A tyrosine sat on one of the target's strands, offering both an aromatic ring and a hydroxyl in a site otherwise crowded with aspartates and glutamates. That target was a DUF7716 domain-containing protein from Pseudomonas, and facing it was a helical minibinder of 68 residues. Every structure and every effect of a sequence change that follows was computed, not measured.

The target's sequence was: MLMSKINTKESTTIASVIEAVQSGSVNIDDLCVYAEEDVDDISLELICYLDEYPTVSGDIEVFSDFVVSNNLELVYYGQQFKDVVINVLSQKKSASLEEVLSALNYYLENDDFLEVN

The binder began as: MSAEAARRLAAKRHFFAKVRKFERHLRRFIREYGESSDPEERRELTDQLIGNTIEFIGDIIAYRRALQ

Predicted complex (target, then binder):
């Protein structure tokens, strides 16, 4: 059994992040998922980074130096990412990476959890 | 941090996510509308934008209520 190691501020893929959340090898609650460009939908092969939540100063989000200097875009708050993954697994514990991905994209579009069969 | 402060932070982050969602919808509209030459397709795209905008207005109202 190979366990994914995901370090903050280090390039990875959405697929690896999903696997790490499913296995519990990363606790994403206090992290966010960032990508190099603003995308309509995420894909399993999308290059992404885990880093801290932005701080909130007044009514604006202030991103870390790493996020700003690398021109990254926030894709997912970690709590929401984890909530979607857990929700899919609660419906179908054998859910494939593609099924989890579909739910993640559904949530981005609809702010709701996808029903998985 | 106090429970009230945590609740306000969560409300702000929830709203910031809605802002990003609307921003994605707007970017998609600009790209697709600008690339289209079909009047029917363009009409459908503006209908989608109208719907997305109405939803976002609702998100703004909900945010204002959450801040009291």
């Amino acid at each position: 059994m190979l366990m994914s190691k995901i370090n903050t501020k280090e390039s990875t893929t959405i697929a690896s992040v999903i696997e790490a959340v499913q296995s519990g090898s990363v606790n994403i609650d206090d992290l966010c998922v960032y990508a190099e460009e603003d995308v309509d939908d995420i894909s399993l092969e999308l290059i992404c980074y885990l880093d801290e939540y932005p701080t909130v100063s007044g009514d604006i989000e202030v991103f870390s130096d790493f996020v700003v200097s690398n021109n990254l875009e926030l894709v997912y708050y970690g709590q929401q990412f984890k909530d979607v993954v857990i929700n899919v697994l609660s419906q179908k514990k054998s859910a494939s990476l593609e099924e989890v991905l579909s739910a993640l994209n559904y949530y981005l579009e609809n702010d709701d959890f996808l029903e998985v069969n | 941090m106090s429970a009230e402060a945590a609740r306000r932070l969560a409300a702000k982050r929830h709203f910031f996510a809605k802002v990003r969602k609307f921003e994605r919808h707007l970017r998609r509209f600009i790209r697709e509308y600008g690339e289209s030459s079909d009047p029917e397709e363009r009409r459908e795209l503006t209908d989608q934008l109208i719907g997305n905008t109405i939803e976002f207005i609702g998100d703004i109202i909900a945010y204002r209520r959450a801040l009291q």

Let me first walk you along the binder's first helix, which made most of the starting contacts. Its Leu9 rested against the target's Val56, while Lys12 reached the target's Gly58 and Asp59. The binder's Arg13 and Arg20 both met that tyrosine, Tyr77, with Phe16 between them along the helix. Further lysines, arginines and a histidine faced the target's Asp38, Asp40, Glu109 and Asp111. Each round altered the best design so far, which I will call the parent sequence.

The first round changed leucine 9 to tyrosine and arginine 28 to lysine, and the variant's predicted affinity decreased. The leucine had covered the target's Val56, and the arginine had formed a salt bridge with its Glu109. The variant could not be placed reliably on the target. A bulkier ring or a shorter cation might each have fitted less well, but their effects could not be separated.

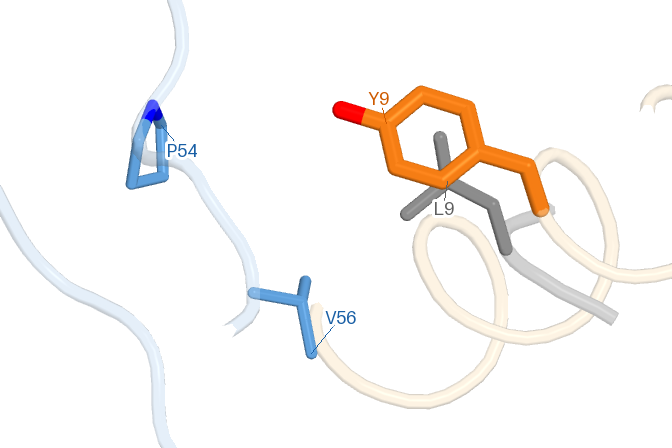
Leucine 9 to tyrosine near the target's Pro54 and Val56, with the old side chain gray, the new one orange and target residues blue. The close-ups each come from a single predicted structure, whose polar contacts are dashed; the description keeps to bonds found in a majority of the models.

In round two, changing arginine 20 to tyrosine yielded a binder predicted to be looser. This arginine had done several jobs on the target, pairing with Glu61, lying against Leu74 and hydrogen-bonding to Tyr77. Tyrosine can pack and hydrogen-bond but has no positive charge, which may have been the difficulty, although no dependable arrangement emerged to inspect.

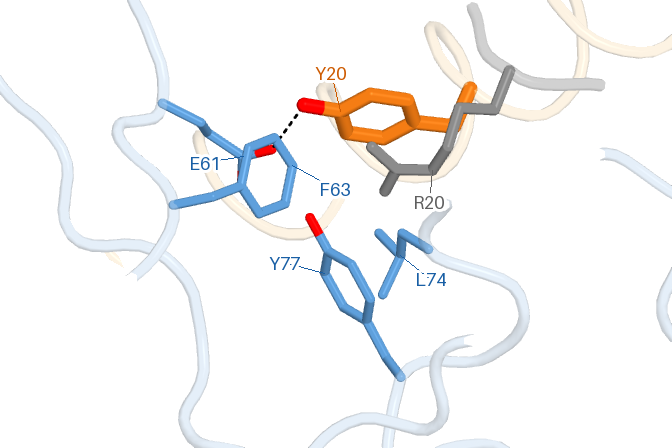
Arginine 20 to tyrosine, among the target's Glu61, Phe63, Leu74 and Tyr77.

Round three, arginine 20 to methionine, was predicted to be sharply affinity-lowering. Methionine kept a long, flexible chain that might have suited the target's Leu74, but it could not replace the polar bonds to Glu61 and Tyr77. The binder's placement was again uncertain, and length alone appeared insufficient.

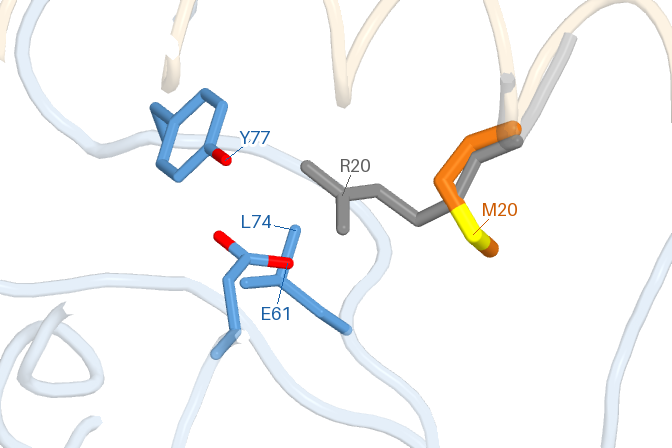
Arginine 20 to methionine, overlaid on the parent's pose beside the target's Glu61, Leu74 and Tyr77.

Round four combined arginine 20 to phenylalanine with tyrosine 63 to lysine, and relative to the parent sequence, the modelled interaction was weaker. Phenylalanine offered no charge to the target's Glu61, while the tyrosine, on the binder's second helix, had only grazed the target's Asp59. I would suspect position 20, given the earlier rounds, but the complex was poorly defined and neither substitution was tested alone.

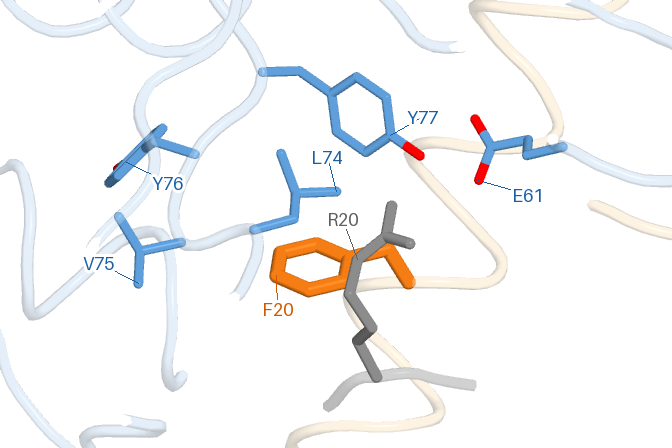
Arginine 20 to phenylalanine, near the target's Glu61 and Leu74 through Tyr77.

Round five set phenylalanine 16 to arginine, together with alanine 17 to tyrosine, against the parent sequence: predicted binding was weaker. The phenylalanine had lain across the target's Val56, Asp59 and Glu61, and the alanine had just brushed its Tyr77. Arginine might seem a natural partner for those acids, but it meant giving up the ring as a bulky neighbour arrived. With no trustworthy structure, either change could have been responsible.

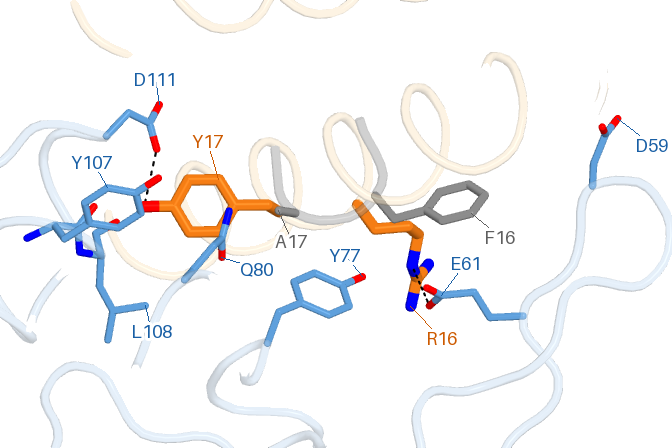
Phenylalanine 16 to arginine and alanine 17 to tyrosine, with target residues including Asp59, Glu61, Tyr77 and Gln80.

In round six, the arginine 20 to leucine variant's computed affinity fell steeply, and it found no settled position on the target. Leucine, like every replacement tried here, could not form the salt bridge to the target's Glu61. Aromatic and aliphatic side chains had now both fallen short, suggesting that this spot called for arginine's charged, hydrogen-bonding tip.

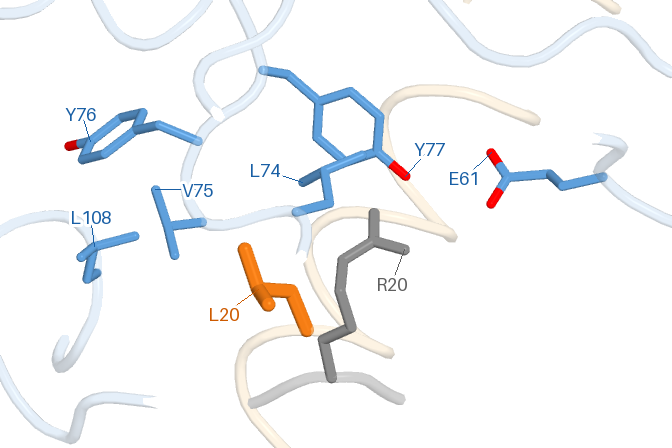
Arginine 20 to leucine, with target residues including Glu61, Leu74, Tyr77 and Leu108.

Round seven applied alanine 17 to glutamine and yielded a tighter predicted binder. Where alanine had scarcely reached the target's Tyr77, glutamine extended an amide to hydrogen-bond with its Gln80. Next door, the binder's Phe16 also picked up contact with the target's Ile60. The longer polar side chain probably made use of a partner that a methyl group could not engage. This variant became the parent sequence.

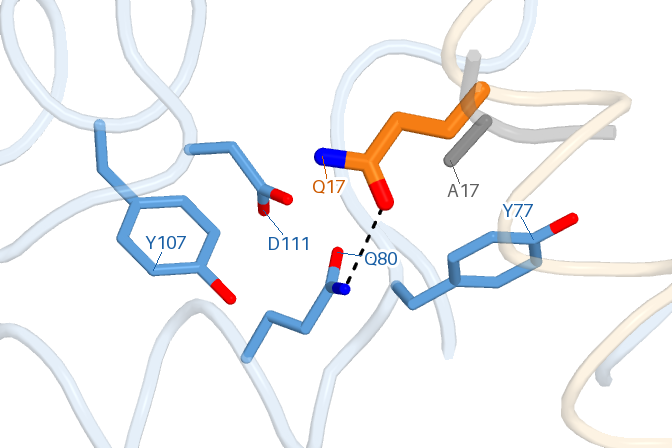
Alanine 17 to glutamine, beside the target's Tyr77, Gln80, Tyr107 and Asp111.

Round eight's variant, lysine 21 to histidine, was modelled as strongly affinity-lowering. Lysine had lain along the target's Glu109 and hydrogen-bonded to its backbone. Histidine bonded instead to the backbone of the target's Leu108 and leaned on Asn110 and Asp111. Other contacts shifted too: the binder's Gln17 and Arg20 gained packing against the target's Tyr77 while Arg13 lost it, and the binder's Arg24 lost its own bond to Leu108. The shorter, mostly neutral ring may have disturbed a shared network.

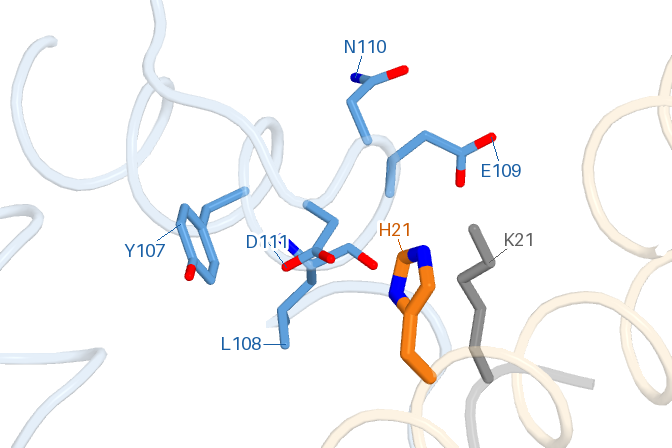
Lysine 21 to histidine, alongside the target's Tyr107 through Asp111.

Relative to the parent sequence, phenylalanine 16 to isoleucine, in round nine, made the predicted interaction far weaker. The ring had spanned the target's Val56, Asp59, Ile60 and Glu61, whereas the variant had no reliable bound arrangement. Isoleucine is hydrophobic too, so I would infer that a broad, flat shape mattered here.

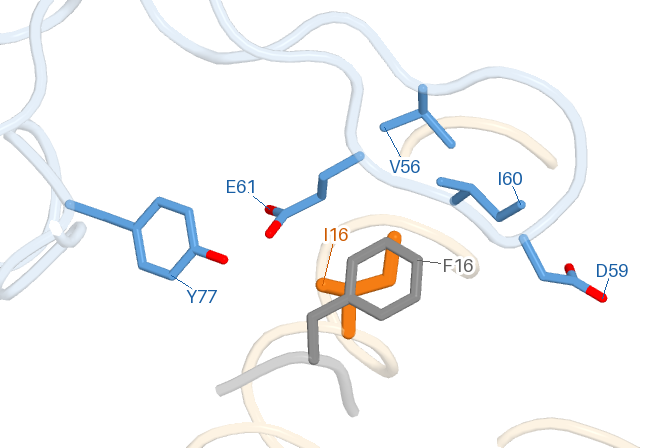
Phenylalanine 16 to isoleucine, among the target's Val56, Asp59, Ile60, Glu61 and Tyr77.

Round ten compared tyrosine 33 to phenylalanine with the parent sequence: equivalent in predicted binding. Neither ring, late in the first helix, made lasting contact with the target, so the hydroxyl seemed dispensable. A hydrogen bond appeared between the binder's Tyr63 and the target's Asp59 without evident benefit, and the substitution was not kept.

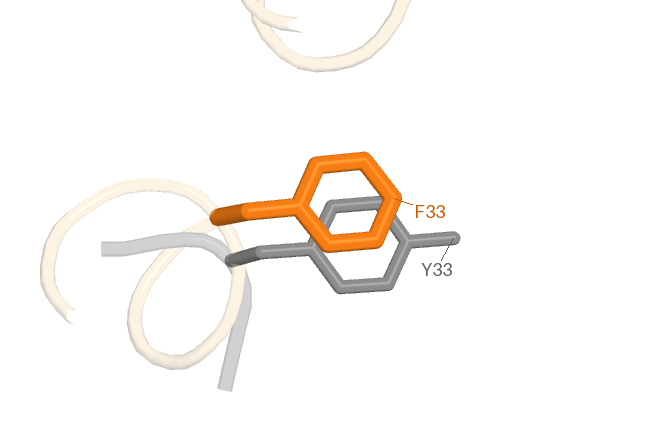
Tyrosine 33 to phenylalanine, with no target residue near enough to draw.

In round eleven, the arginine 13 to histidine variant's expected affinity dropped greatly. Arginine had pressed against the target's Tyr53 and Tyr77 while hydrogen-bonding to the backbone of its Pro54. A flat, positive guanidinium group suits aromatic neighbours, and histidine probably lacked the reach and charge to stand in, though its own contacts could not be established.

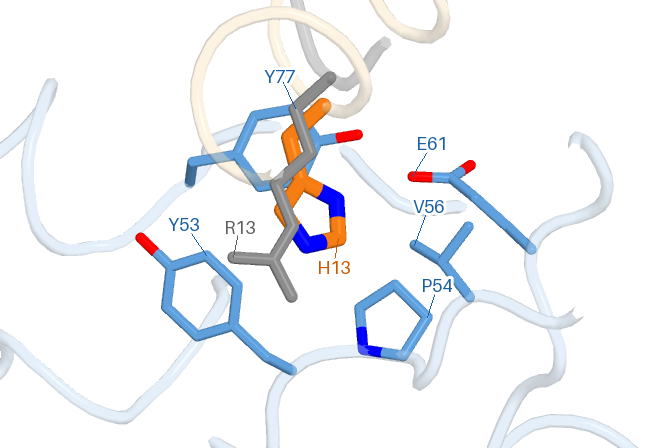
Arginine 13 to histidine, near the target's Tyr53, Pro54, Val56, Glu61 and Tyr77.

Histidine 25 to threonine, applied in round twelve, gave a looser binder in the prediction. Histidine had both touched and hydrogen-bonded to the target's Glu109, while threonine, apparently too short, held no steady contact. The binder's Lys21 gained a salt bridge to that glutamate, but its Arg31 lost one to the target's Asp40, and its Arg24 moved from the target's Leu108 to Asp38 and Val39.

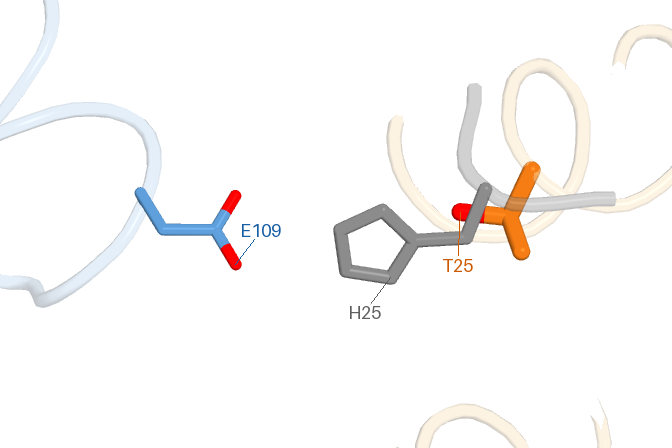
Histidine 25 to threonine, opposite the target's Glu109.

Round thirteen, arginine 24 to glutamate, was computed to be severely affinity-lowering. Arginine had donated a hydrogen bond to the backbone of the target's Leu108. Glutamate could not do that, and it brought negative charge toward the target's Asp38 and Asp40. Repulsion was a plausible contributor, although the variant's placement remained unresolved.

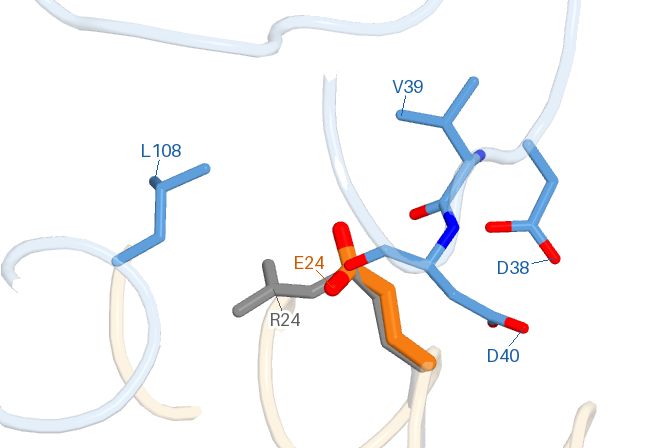
Arginine 24 to glutamate, overlaid on the parent's pose near the target's Asp38, Val39, Asp40 and Leu108.

Round fourteen changed glutamate 23 to arginine, which made the predicted interaction stronger relative to the parent sequence. The glutamate had no consistent partner, whereas arginine formed a salt bridge with the target's Glu73. Reversing the charge presumably suited this acidic surface, even though the binder's Lys18 stopped packing against the target's Asp111. Arg23 joined Gln17 in the parent sequence.

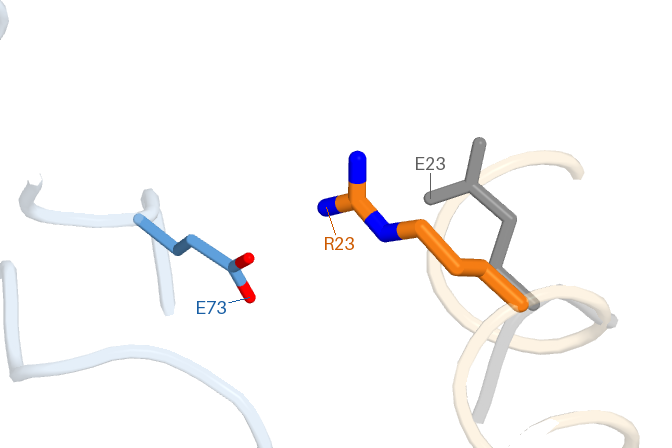
Glutamate 23 to arginine, beside the target's Glu73.

Round fifteen weighed phenylalanine 16 to methionine plus glutamine 17 to phenylalanine against that new parent: far weaker, as modelled. Of the target patch that the old ring had covered, methionine retained only Glu61. At position 17, phenylalanine traded glutamine's contact with the target's Tyr77 and hydrogen bond to Gln80 for packing against Gln80, Tyr107, Leu108 and Asp111. This round alone could not apportion the loss.

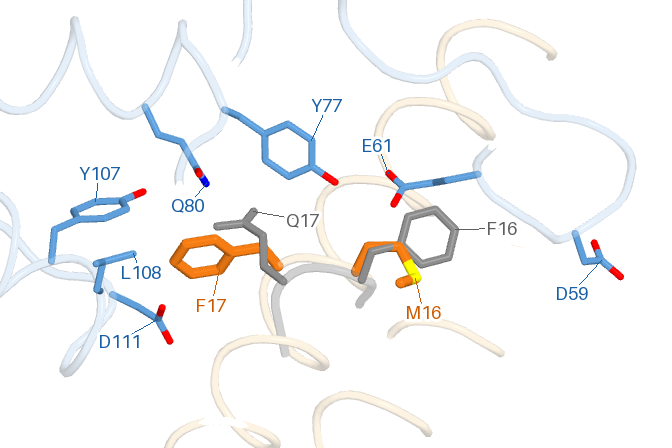
Phenylalanine 16 to methionine and glutamine 17 to phenylalanine, with target residues including Glu61, Tyr77, Gln80 and Tyr107.

Round sixteen made phenylalanine 16 to methionine on its own, and the variant's predicted affinity decreased sharply. Methionine again touched only the target's Glu61, leaving Val56, Asp59 and Ile60. That substitution was therefore enough for a large loss, probably because a slender chain could not cover what a ring had. The separate effect of phenylalanine at position 17 stayed unknown.

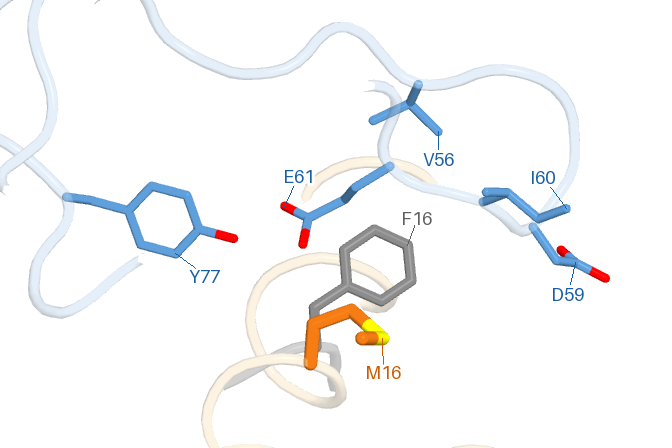
Phenylalanine 16 to methionine, among the target's Val56, Asp59, Ile60, Glu61 and Tyr77.

In round seventeen, proline 39 to arginine yielded a binder predicted to match the parent sequence. This position lay near the start of the second helix, and neither residue engaged the target in any sustained way. The added charge seemed to have no partner, and the parent stayed as it was.

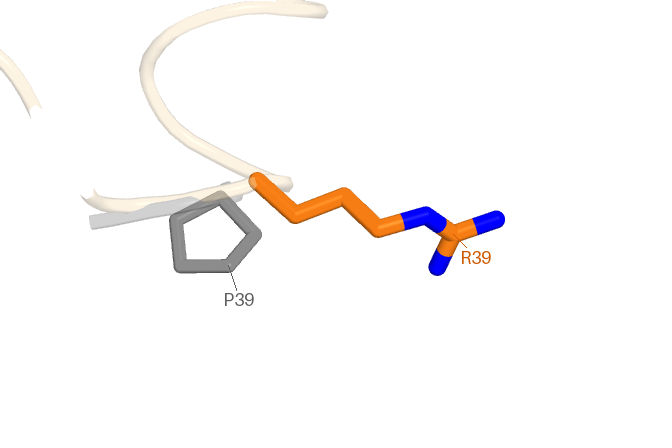
Proline 39 to arginine, with no target residue within drawing distance.

Round eighteen's glutamine 48 to arginine was modelled as affinity-preserving, and it was not carried forward. Here too, on the second helix, neither side chain held on to the target. Even against so acidic a site, extra positive charge appeared to help only when suitably placed.

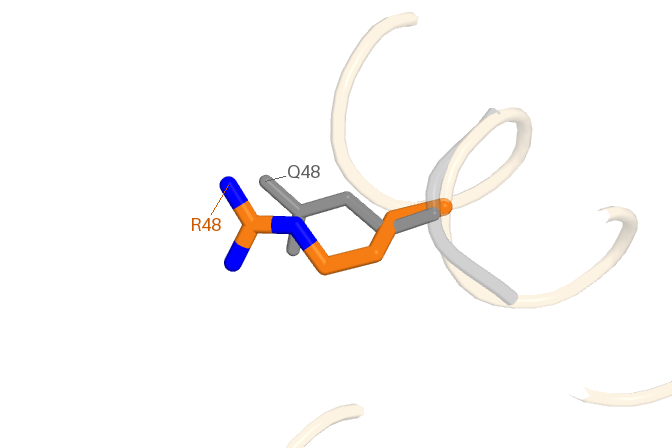
Glutamine 48 to arginine, with no target residue close enough to show.

Round nineteen paired aspartate 47 to asparagine with leucine 49 to phenylalanine, and relative to the parent sequence, the computed interaction was stronger. Neither second-helix position had steady contact with the target before or after, and the binder's Lys12 actually lost its salt bridge to the target's Asp59. The contacts did not explain the gain, and neither substitution could be credited alone. Both were kept.

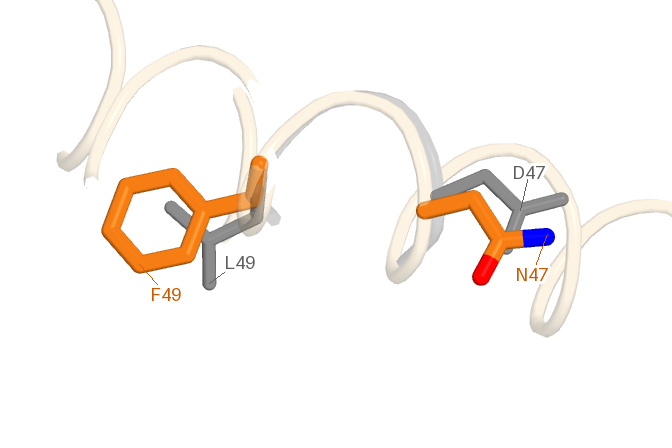
Aspartate 47 to asparagine and leucine 49 to phenylalanine, with no target residue near enough to appear.

That variant was the best design overall, carrying alanine 17 to glutamine, glutamate 23 to arginine, aspartate 47 to asparagine and leucine 49 to phenylalanine. It was predicted to bind far better than the starting design, and its interface was modelled with confidence.

Its sequence was: MSAEAARRLAAKRHFFQKVRKFRRHLRRFIREYGESSDPEERRELTNQFIGNTIEFIGDIIAYRRALQ

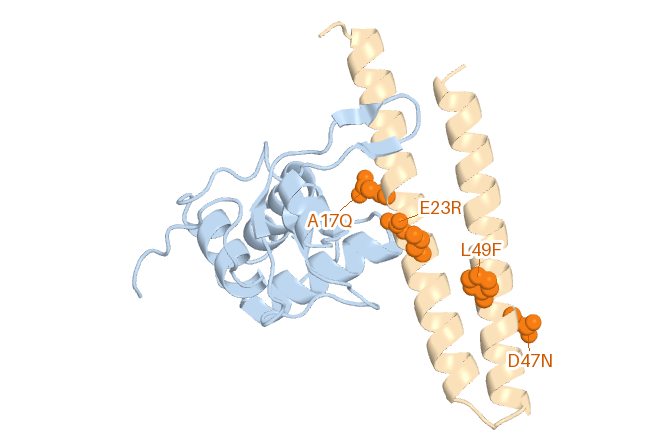
The whole final complex, with the target pale blue, the binder pale orange and the side chains that differ from the start as orange spheres.

So what did this target want from a binder? The predictions favored a helix presenting long, positive side chains around an aromatic anchor. That anchor was the binder's Phe16, spread over the target's Val56 and Asp59 through Glu61. Around it, they favored arginine at position 13 against the target's Tyr53 and Tyr77, glutamine at 17 to hydrogen-bond with its Gln80, and arginine at 20 to link its Glu61, Leu74 and Tyr77. Farther along, the binder's Lys21, Arg24 and His25 supplied hydrogen bonds to the target's Leu108 and Glu109.

Arginine was also preferred to glutamate at position 23, although in the final complex it was the binder's Arg27 that paired with the target's Glu73, so the benefit may have come from local charge more than from one fixed bridge. The binder's Arg28 and Arg31 completed the positive face at the target's Asp40. On the second helix, Asn47 and Phe49 were favored as a pair, for reasons that remained unclear.

The predictions argued against exchanging the ring at position 16 for an aliphatic chain, removing the charge at 20, shortening the side chains at 13, 21 or 25, and putting an acid at 24. Arginines added away from the interface brought no predicted gain. Positive charge was favored where the side chain had the position and reach to meet the target.